# Nanobody recognition of an acidic surface on a CopG family regulator

A surface rich in carboxylates poses a chemical problem for a binder. Its exposed hydrophobic side chains offer something to cover, but covering them also draws water away from the neighboring charges, which then need new partners. The site considered here, on a CopG family transcriptional regulator from a Betaproteobacteria bacterium, mixes both kinds of residue across its helices, strands and loops. The binder is a 120-residue nanobody (VHH).

Target sequence, possibly one domain of the protein: MNIGYVALTIPDDVVTWINGHFREIDRATAIGLLEDAVDEWDKPVEARLLRCLVIGARGDIDRLSDLVEELRIDNEDVILSGEYESRGGDLVKVRDLNEPLGDS

Starting nanobody: QVQLVESGGGLVQPGGSLRLSCAASGFSLSDYINSWVRQAPGEGFEWVSSILKIGRTMDGDSAKGRFTTSRDDAKNTLYLQMSNLQPEDTGVYYCATLRLVDGDLVVASWGQGTQVTVSS

Structure prediction before any mutation:
Amino acid sequence: MNIGYVALTIPDDVVTWINGHFREIDRATAIGLLEDAVDEWDKPVEARLLRCLVIGARGDIDRLSDLVEELRIDNEDVILSGEYESRGGDLVKVRDLNEPLGDS
Amino acid sequence: QVQLVESGGGLVQPGGSLRLSCAASGFSLSDYINSWVRQAPGEGFEWVSSILKIGRTMDGDSAKGRFTTSRDDAKNTLYLQMSNLQPEDTGVYYCATLRLVDGDLVVASWGQGTQVTVSS
């Protein structure tokens, strides 16, 4: 399937993350899921949300698929999964994913 | 009327178990991220666990290995199954819903809380 004229750019840091954290067999599928999420809306998906998707998925392609489906509804599961963790008994925002991935 | 009502608290001996419930009315729990939060006497709030809209859970350190969070969408009820309770688990347990405001997750609703007391 060719969608090459669609003006969609998956950020380089997201592609690098996928290549570093997903099994090789899943990488093309992971990229395809992100492209499908963006193509189903009339507006660009923020890079923040794409980063939340891949961080929250933890290298699990089925989990990524679930998070992408949830993003169709709204951002809340995706933001929680990507930006928040348990720290010392609190649910804390531990990442600002408006910033590029790079410090794993 | 929009409400969250916790129940199932009580007095239990160390090592015991309790199941807390949080019944929602006036809205669907599955439209929100749901959380259990607790407060020990004289202390701040501690996050216990969350369940995402899609049903996956995130557990705090206090919950791992001992507590299980679930949601029954048909009954519109959130559950916290607690086992191997210890005195430090004593406190008021609240359910809460979260939503996105201005790009950050905040608490949208709180229940009244249910008291859990673990004492010999």

All structures and effects on binding described here come from computation, not from experiment. Residues are numbered sequentially along each chain, without an antibody numbering scheme. Every mutation is in the nanobody, and each variant is built on the running best and compared with it.

At the start, the nanobody's CDR2 lies against target E70, D74, E76, D77 and L80. CDR1 also meets the last three of these, while CDR3 covers target E76, I79, L80 and Y84. Framework W47 rests on the target's S86, D90 and L91 and makes a backbone hydrogen bond with its G89.

## CDR1 and CDR3 around target E76

The first variant carries R99->T in CDR3, where the arginine only grazes target E76. The mutation is predicted to be harmless, with no clear benefit, and the starting design remains the running best. Threonine is just as marginal a neighbor of E76, and binder L105 loses contact with target I79. The arginine's charge apparently contributes little in this pose.

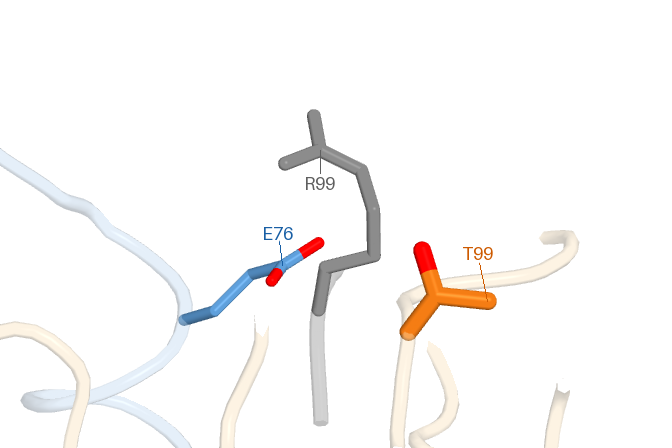
R99->T is shown beside target E76, with the old side chain in gray, the new one in orange and target residues in blue, as in the other close-ups. Each close-up shows one of several predicted models, with close polar atoms joined by dashes; the text goes by what most predictions agree on, which may be fewer bonds.

In CDR1, I33->F replaces an isoleucine that sits against target E76, D77 and L80. The modelled interface improves, and this variant becomes the running best. Phenylalanine keeps the same partners, and its broad ring may cover L80 and the nonpolar parts of the acidic side chains more fully. CDR3 also shifts: binder L100 and G103 give up backbone hydrogen bonds to target E76 and R48, and both engage target Y84. The gain may therefore extend beyond the ring itself.

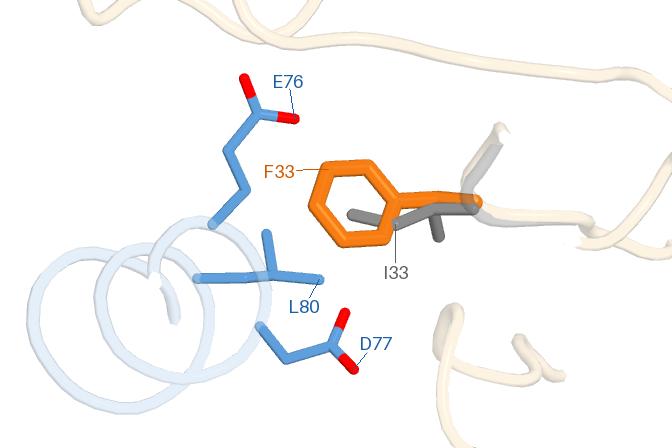
I33->F is shown with target E76, D77 and L80, with the old binder laid onto the new pose.

D104->E lengthens a CDR3 side chain that forms a salt bridge with target K93. The modelled interface is essentially unchanged, so the aspartate stays. Glutamate makes the same bridge, suggesting that the flexible lysine can accommodate either length.

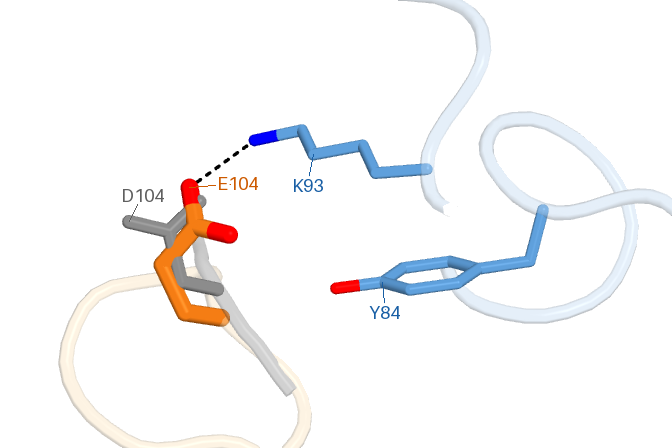
D104->E is shown with target Y84 and K93.

F33->Y adds a hydroxyl to the ring that lies against target E76, D77 and L80. This is predicted to be very harmful, and phenylalanine is retained. The variant yields no reliable bound structure, so its contacts cannot explain the loss. One possibility is that the hydroxyl lacks room or a suitable hydrogen-bond partner.

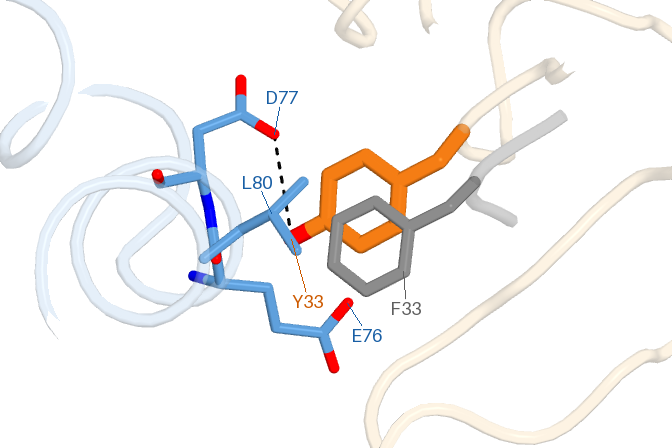
F33->Y is shown with target E76, D77 and L80.

## The contacts along the target helices

Binder L52, in CDR2, touches target D77 and L80, and L52->I moves its branch point closer to the backbone. The modelled interface deteriorates, and the running best keeps leucine. The placement of this variant is too uncertain to show whether the altered shape is responsible.

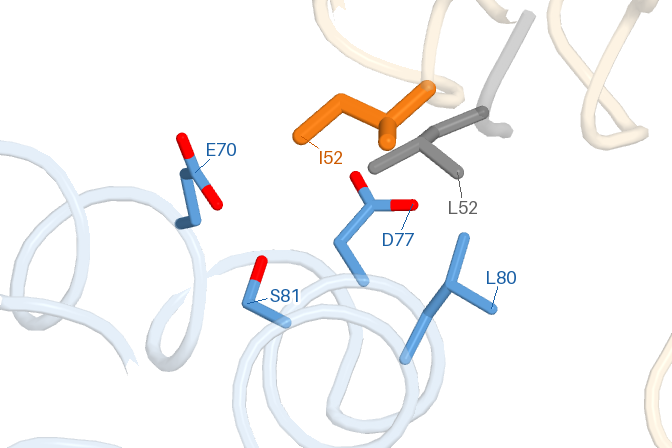
L52->I is shown with target E70, D77, L80 and S81.

L100->F enlarges a CDR3 residue that covers target E76, I79 and Y84. It is predicted to be harmless but brings no advantage and is not carried forward. The ring keeps these partners and also reaches target L80. Meanwhile, binder G103 loses backbone hydrogen bonds to target Y84 and K93, and binder K53 no longer rests against E76, which may offset the added coverage.

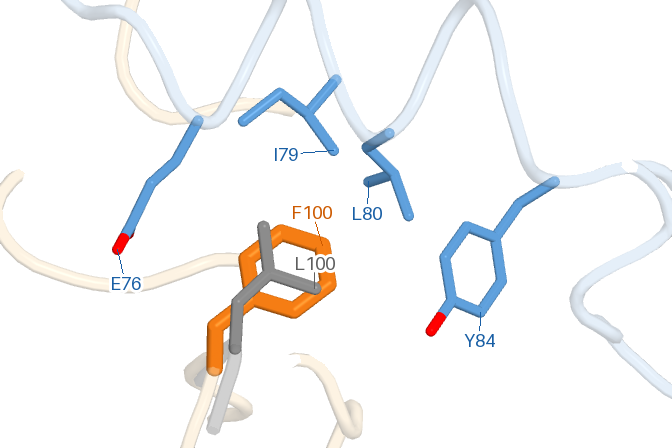
L100->F is shown with target E76, I79, L80 and Y84.

The next variant, R56->Y in CDR2, replaces an arginine that now forms a salt bridge with target E70 and a hydrogen bond to target S81. The modelled interface improves greatly, making this the running best. Tyrosine takes different partners, lying against target R63 and D66 and hydrogen bonding to D66. Binder I54 gains contact with target D66 and L67, and binder R99 forms a salt bridge with E76, although a few other contacts lapse.

A neutral ring can plausibly lie along R63 without the repulsion an arginine would meet, while its hydroxyl suits the nearby carboxylate. Even on an acidic surface, an existing salt bridge need not be the best use of a position.

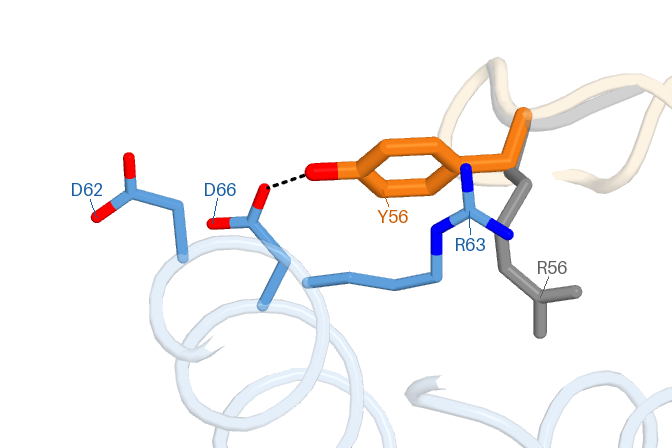
R56->Y is shown with target D62, R63 and D66, with the old binder laid onto the new pose.

With Y56 in place, F33->Y is tested again, on a phenylalanine that still touches target E76, D77 and L80. The mutation is predicted to be harmful, and F33 stays. Tyrosine lies against target L80 and L91, away from the acidic pair, and binder L100 loses a backbone hydrogen bond it had regained with E76. Both results with tyrosine are consistent with a largely nonpolar spot that accommodates a hydroxyl poorly.

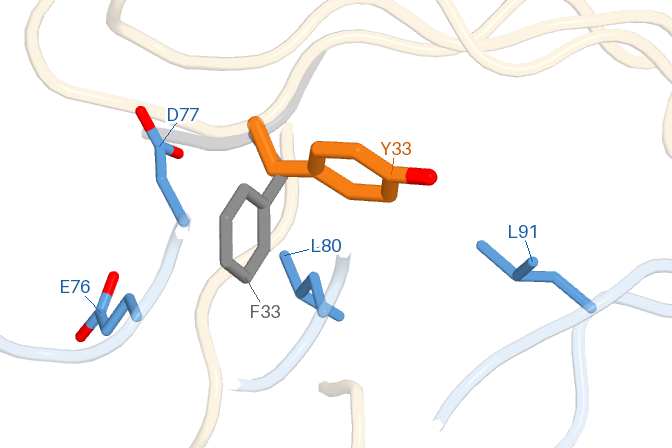
F33->Y is shown in the Y56 background with target E76, D77, L80 and L91.

## The CDR3 loop

R99->E reverses the charge of a residue that now forms a salt bridge with target E76. The modelled interface holds roughly steady, and arginine is retained. Glutamate makes only glancing contact with E76, and the backbone hydrogen bond from binder L100 to that residue is lost. Since threonine was also tolerated, position 99 seems to contribute little, perhaps because it is exposed enough for water to screen its charge.

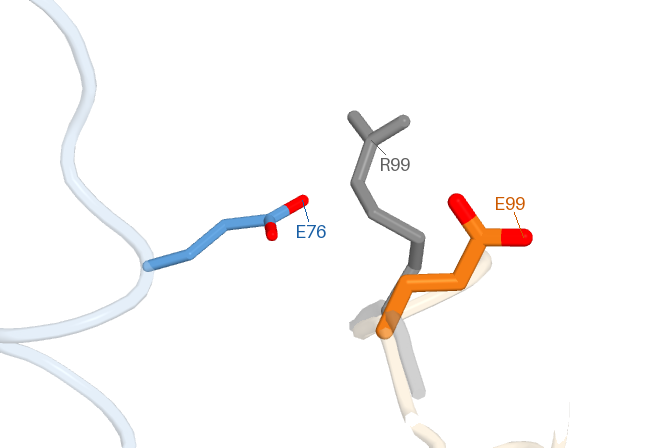
R99->E is shown with target E76.

G103->P puts proline in place of a glycine whose backbone hydrogen bonds to target Y84. The mutation is predicted to be helpful and joins the running best. Proline itself only brushes Y84, but salt bridges appear from binder D102 to target R48 and from binder K53 to target E70. Against these gains, D102 approaches the like-charged target E83, and binder L105 leaves target L80, Y84 and L91. Proline restricts the backbone, so the benefit may come from holding the loop in a favorable shape.

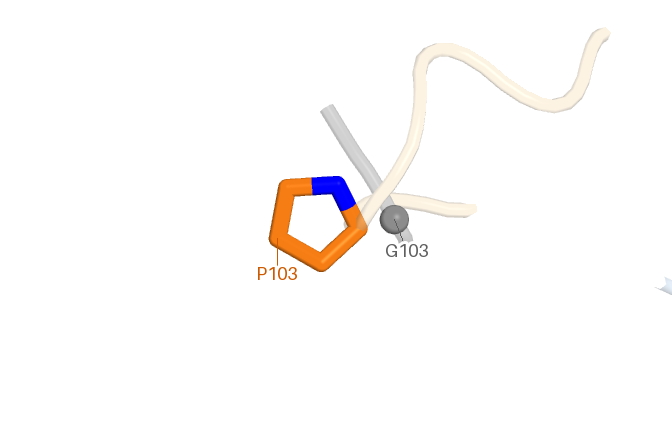
G103->P is shown with no target residue close enough to be drawn.

## CDR2 at positions 52 and 56

L52->A cuts the leucine against target D77 and L80 down to a methyl group. The modelled interface deteriorates sharply, and the mutation is dropped. Alanine loses L80 and scarcely reaches D77. Binder F33 shifts from target L91 toward E76 and D77, and binder K53 loses its salt bridge with E76. The small side chain probably leaves a gap that its neighbors cannot adequately fill.

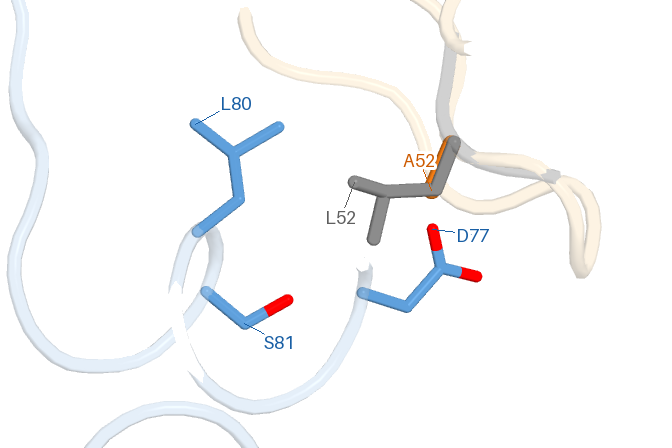
L52->A is shown with target D77, L80 and S81.

L52->I revisits the same contact with target D77 and L80, now in a design containing Y56 and P103. This time it is predicted to be harmless, though without a gain, so leucine stays. Isoleucine keeps D77 but loses L80, and the bridge from binder K53 to E76 lapses. Binder D59 gains a salt bridge with target R58 and a backbone hydrogen bond with target S86, which may compensate. Position 52 thus seems to need hydrophobic bulk, while its tolerance of isoleucine depends on the surrounding design.

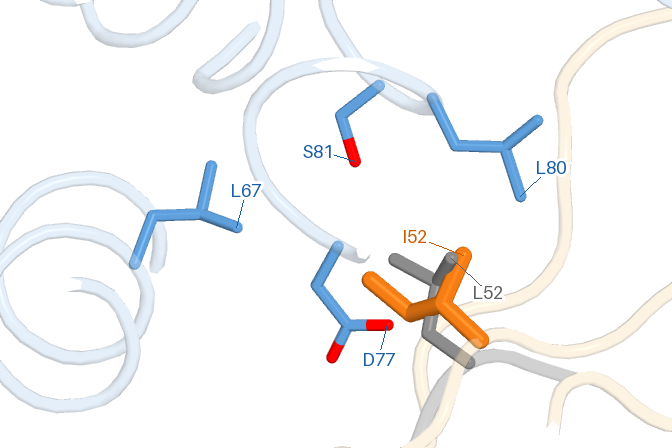
L52->I is shown in the Y56 and P103 background with target L67, D77, L80 and S81.

Y56->Q substitutes a flexible amide for the ring that lies against target R63 and D66 and hydrogen bonds to D66. The change is predicted to be harmful, and tyrosine remains. Glutamine still touches R63 but loses D66 altogether. A neutral, polar side chain is apparently insufficient without the tyrosine's reach and flat surface.

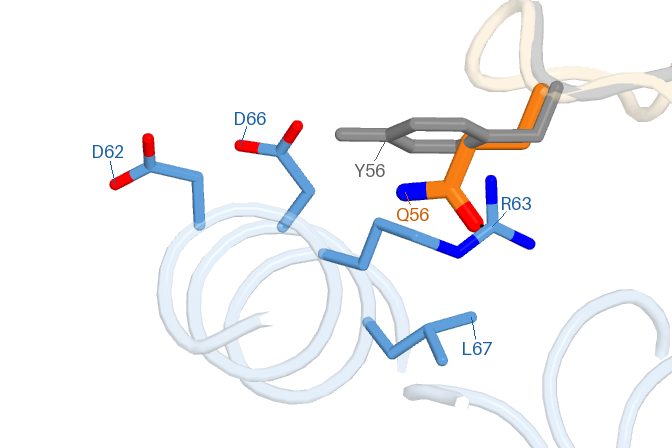
Y56->Q is shown with target D62, R63, D66 and L67.

Y56->R returns the original residue to the position that contacts target R63 and D66. The modelled interface deteriorates markedly, and the running best is unchanged. Arginine recovers its bonds to target E70 and S81 but sits near the positive charge of R63. Binder K53 loses its own bridge to E70, and binder I54 leaves D66. Repulsion and competition for E70 could both contribute, and the reversal supports the earlier preference for tyrosine.

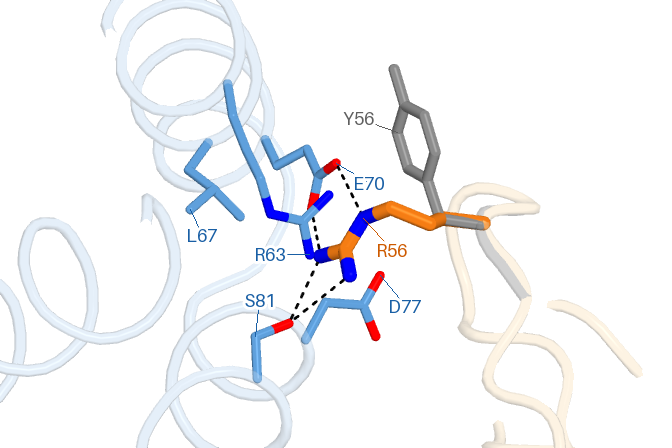
Y56->R is shown with target R63, L67, E70, D77 and S81, with the old binder laid onto the new pose.

## CDR1 and CDR3 at positions 28 and 102

S28->T adds a methyl group to a CDR1 serine that has no persistent contact with the target. The predicted effect is neutral, and serine is kept. Threonine also makes no lasting contact, which probably explains the indifference.

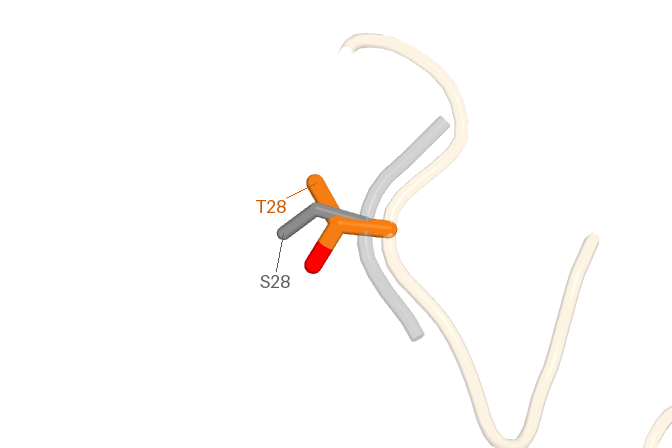
S28->T is shown with no target residue close enough to be drawn.

D102->E extends the CDR3 carboxylate that pairs with target R48 and lies near target E83. The modelled interface neither improves nor deteriorates appreciably, so aspartate stays. Glutamate keeps both the attraction and the like-charge neighbor, suggesting that the extra length resolves little. Elsewhere, binder L105 regains target L80, while binder K53 loses its bridge to E76.

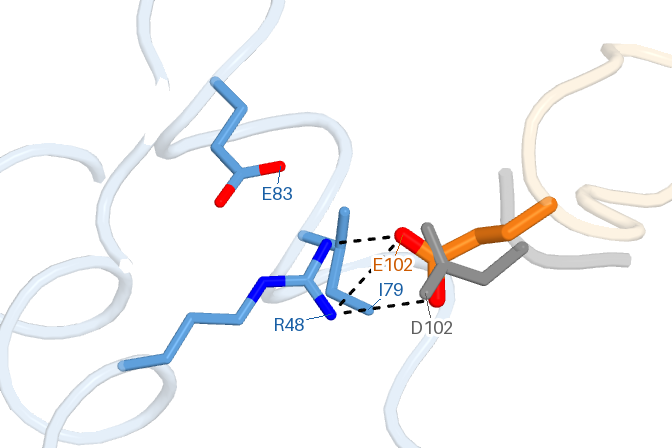
D102->E is shown with target R48, I79 and E83.

## The assembled interface

The best design overall combines I33->F, R56->Y and G103->P. Its interface is modelled with confidence, and it is predicted to bind far better than the starting nanobody.

Final nanobody: QVQLVESGGGLVQPGGSLRLSCAASGFSLSDYFNSWVRQAPGEGFEWVSSILKIGYTMDGDSAKGRFTTSRDDAKNTLYLQMSNLQPEDTGVYYCATLRLVDPDLVVASWGQGTQVTVSS

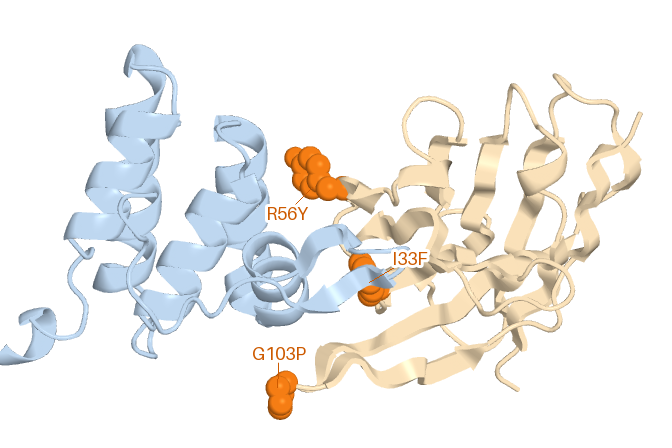
The whole final complex is shown with the target in pale blue, the binder in pale orange and the side chains that differ from the start as orange spheres.

The predictions favor nonpolar coverage of target L80, with phenylalanine at binder position 33, which also reaches L91, and leucine at 52. They most strongly favor tyrosine at 56, lying along target R63 and hydrogen bonding to D66. In CDR3, they favor proline at 103, accept leucine or phenylalanine at 100 over target I79 and Y84, and accept either acidic residue at 102 and 104. Positions 28 and 99 tolerate the substitutions tried.

Binder K53 pairs with target E70, D74 and E76, I54 covers target D66, L67 and E70, and W47 rests on the strands. These contacts carry part of the modelled interface, but their importance is untested by mutation. The changes to avoid, according to the predictions, are tyrosine at 33, alanine at 52, and glutamine or especially arginine at 56, while isoleucine at 52 is at best neutral. Despite the target's many acidic residues, the predicted gains come from well-placed aromatic rings and a loop proline, with no added positive charge.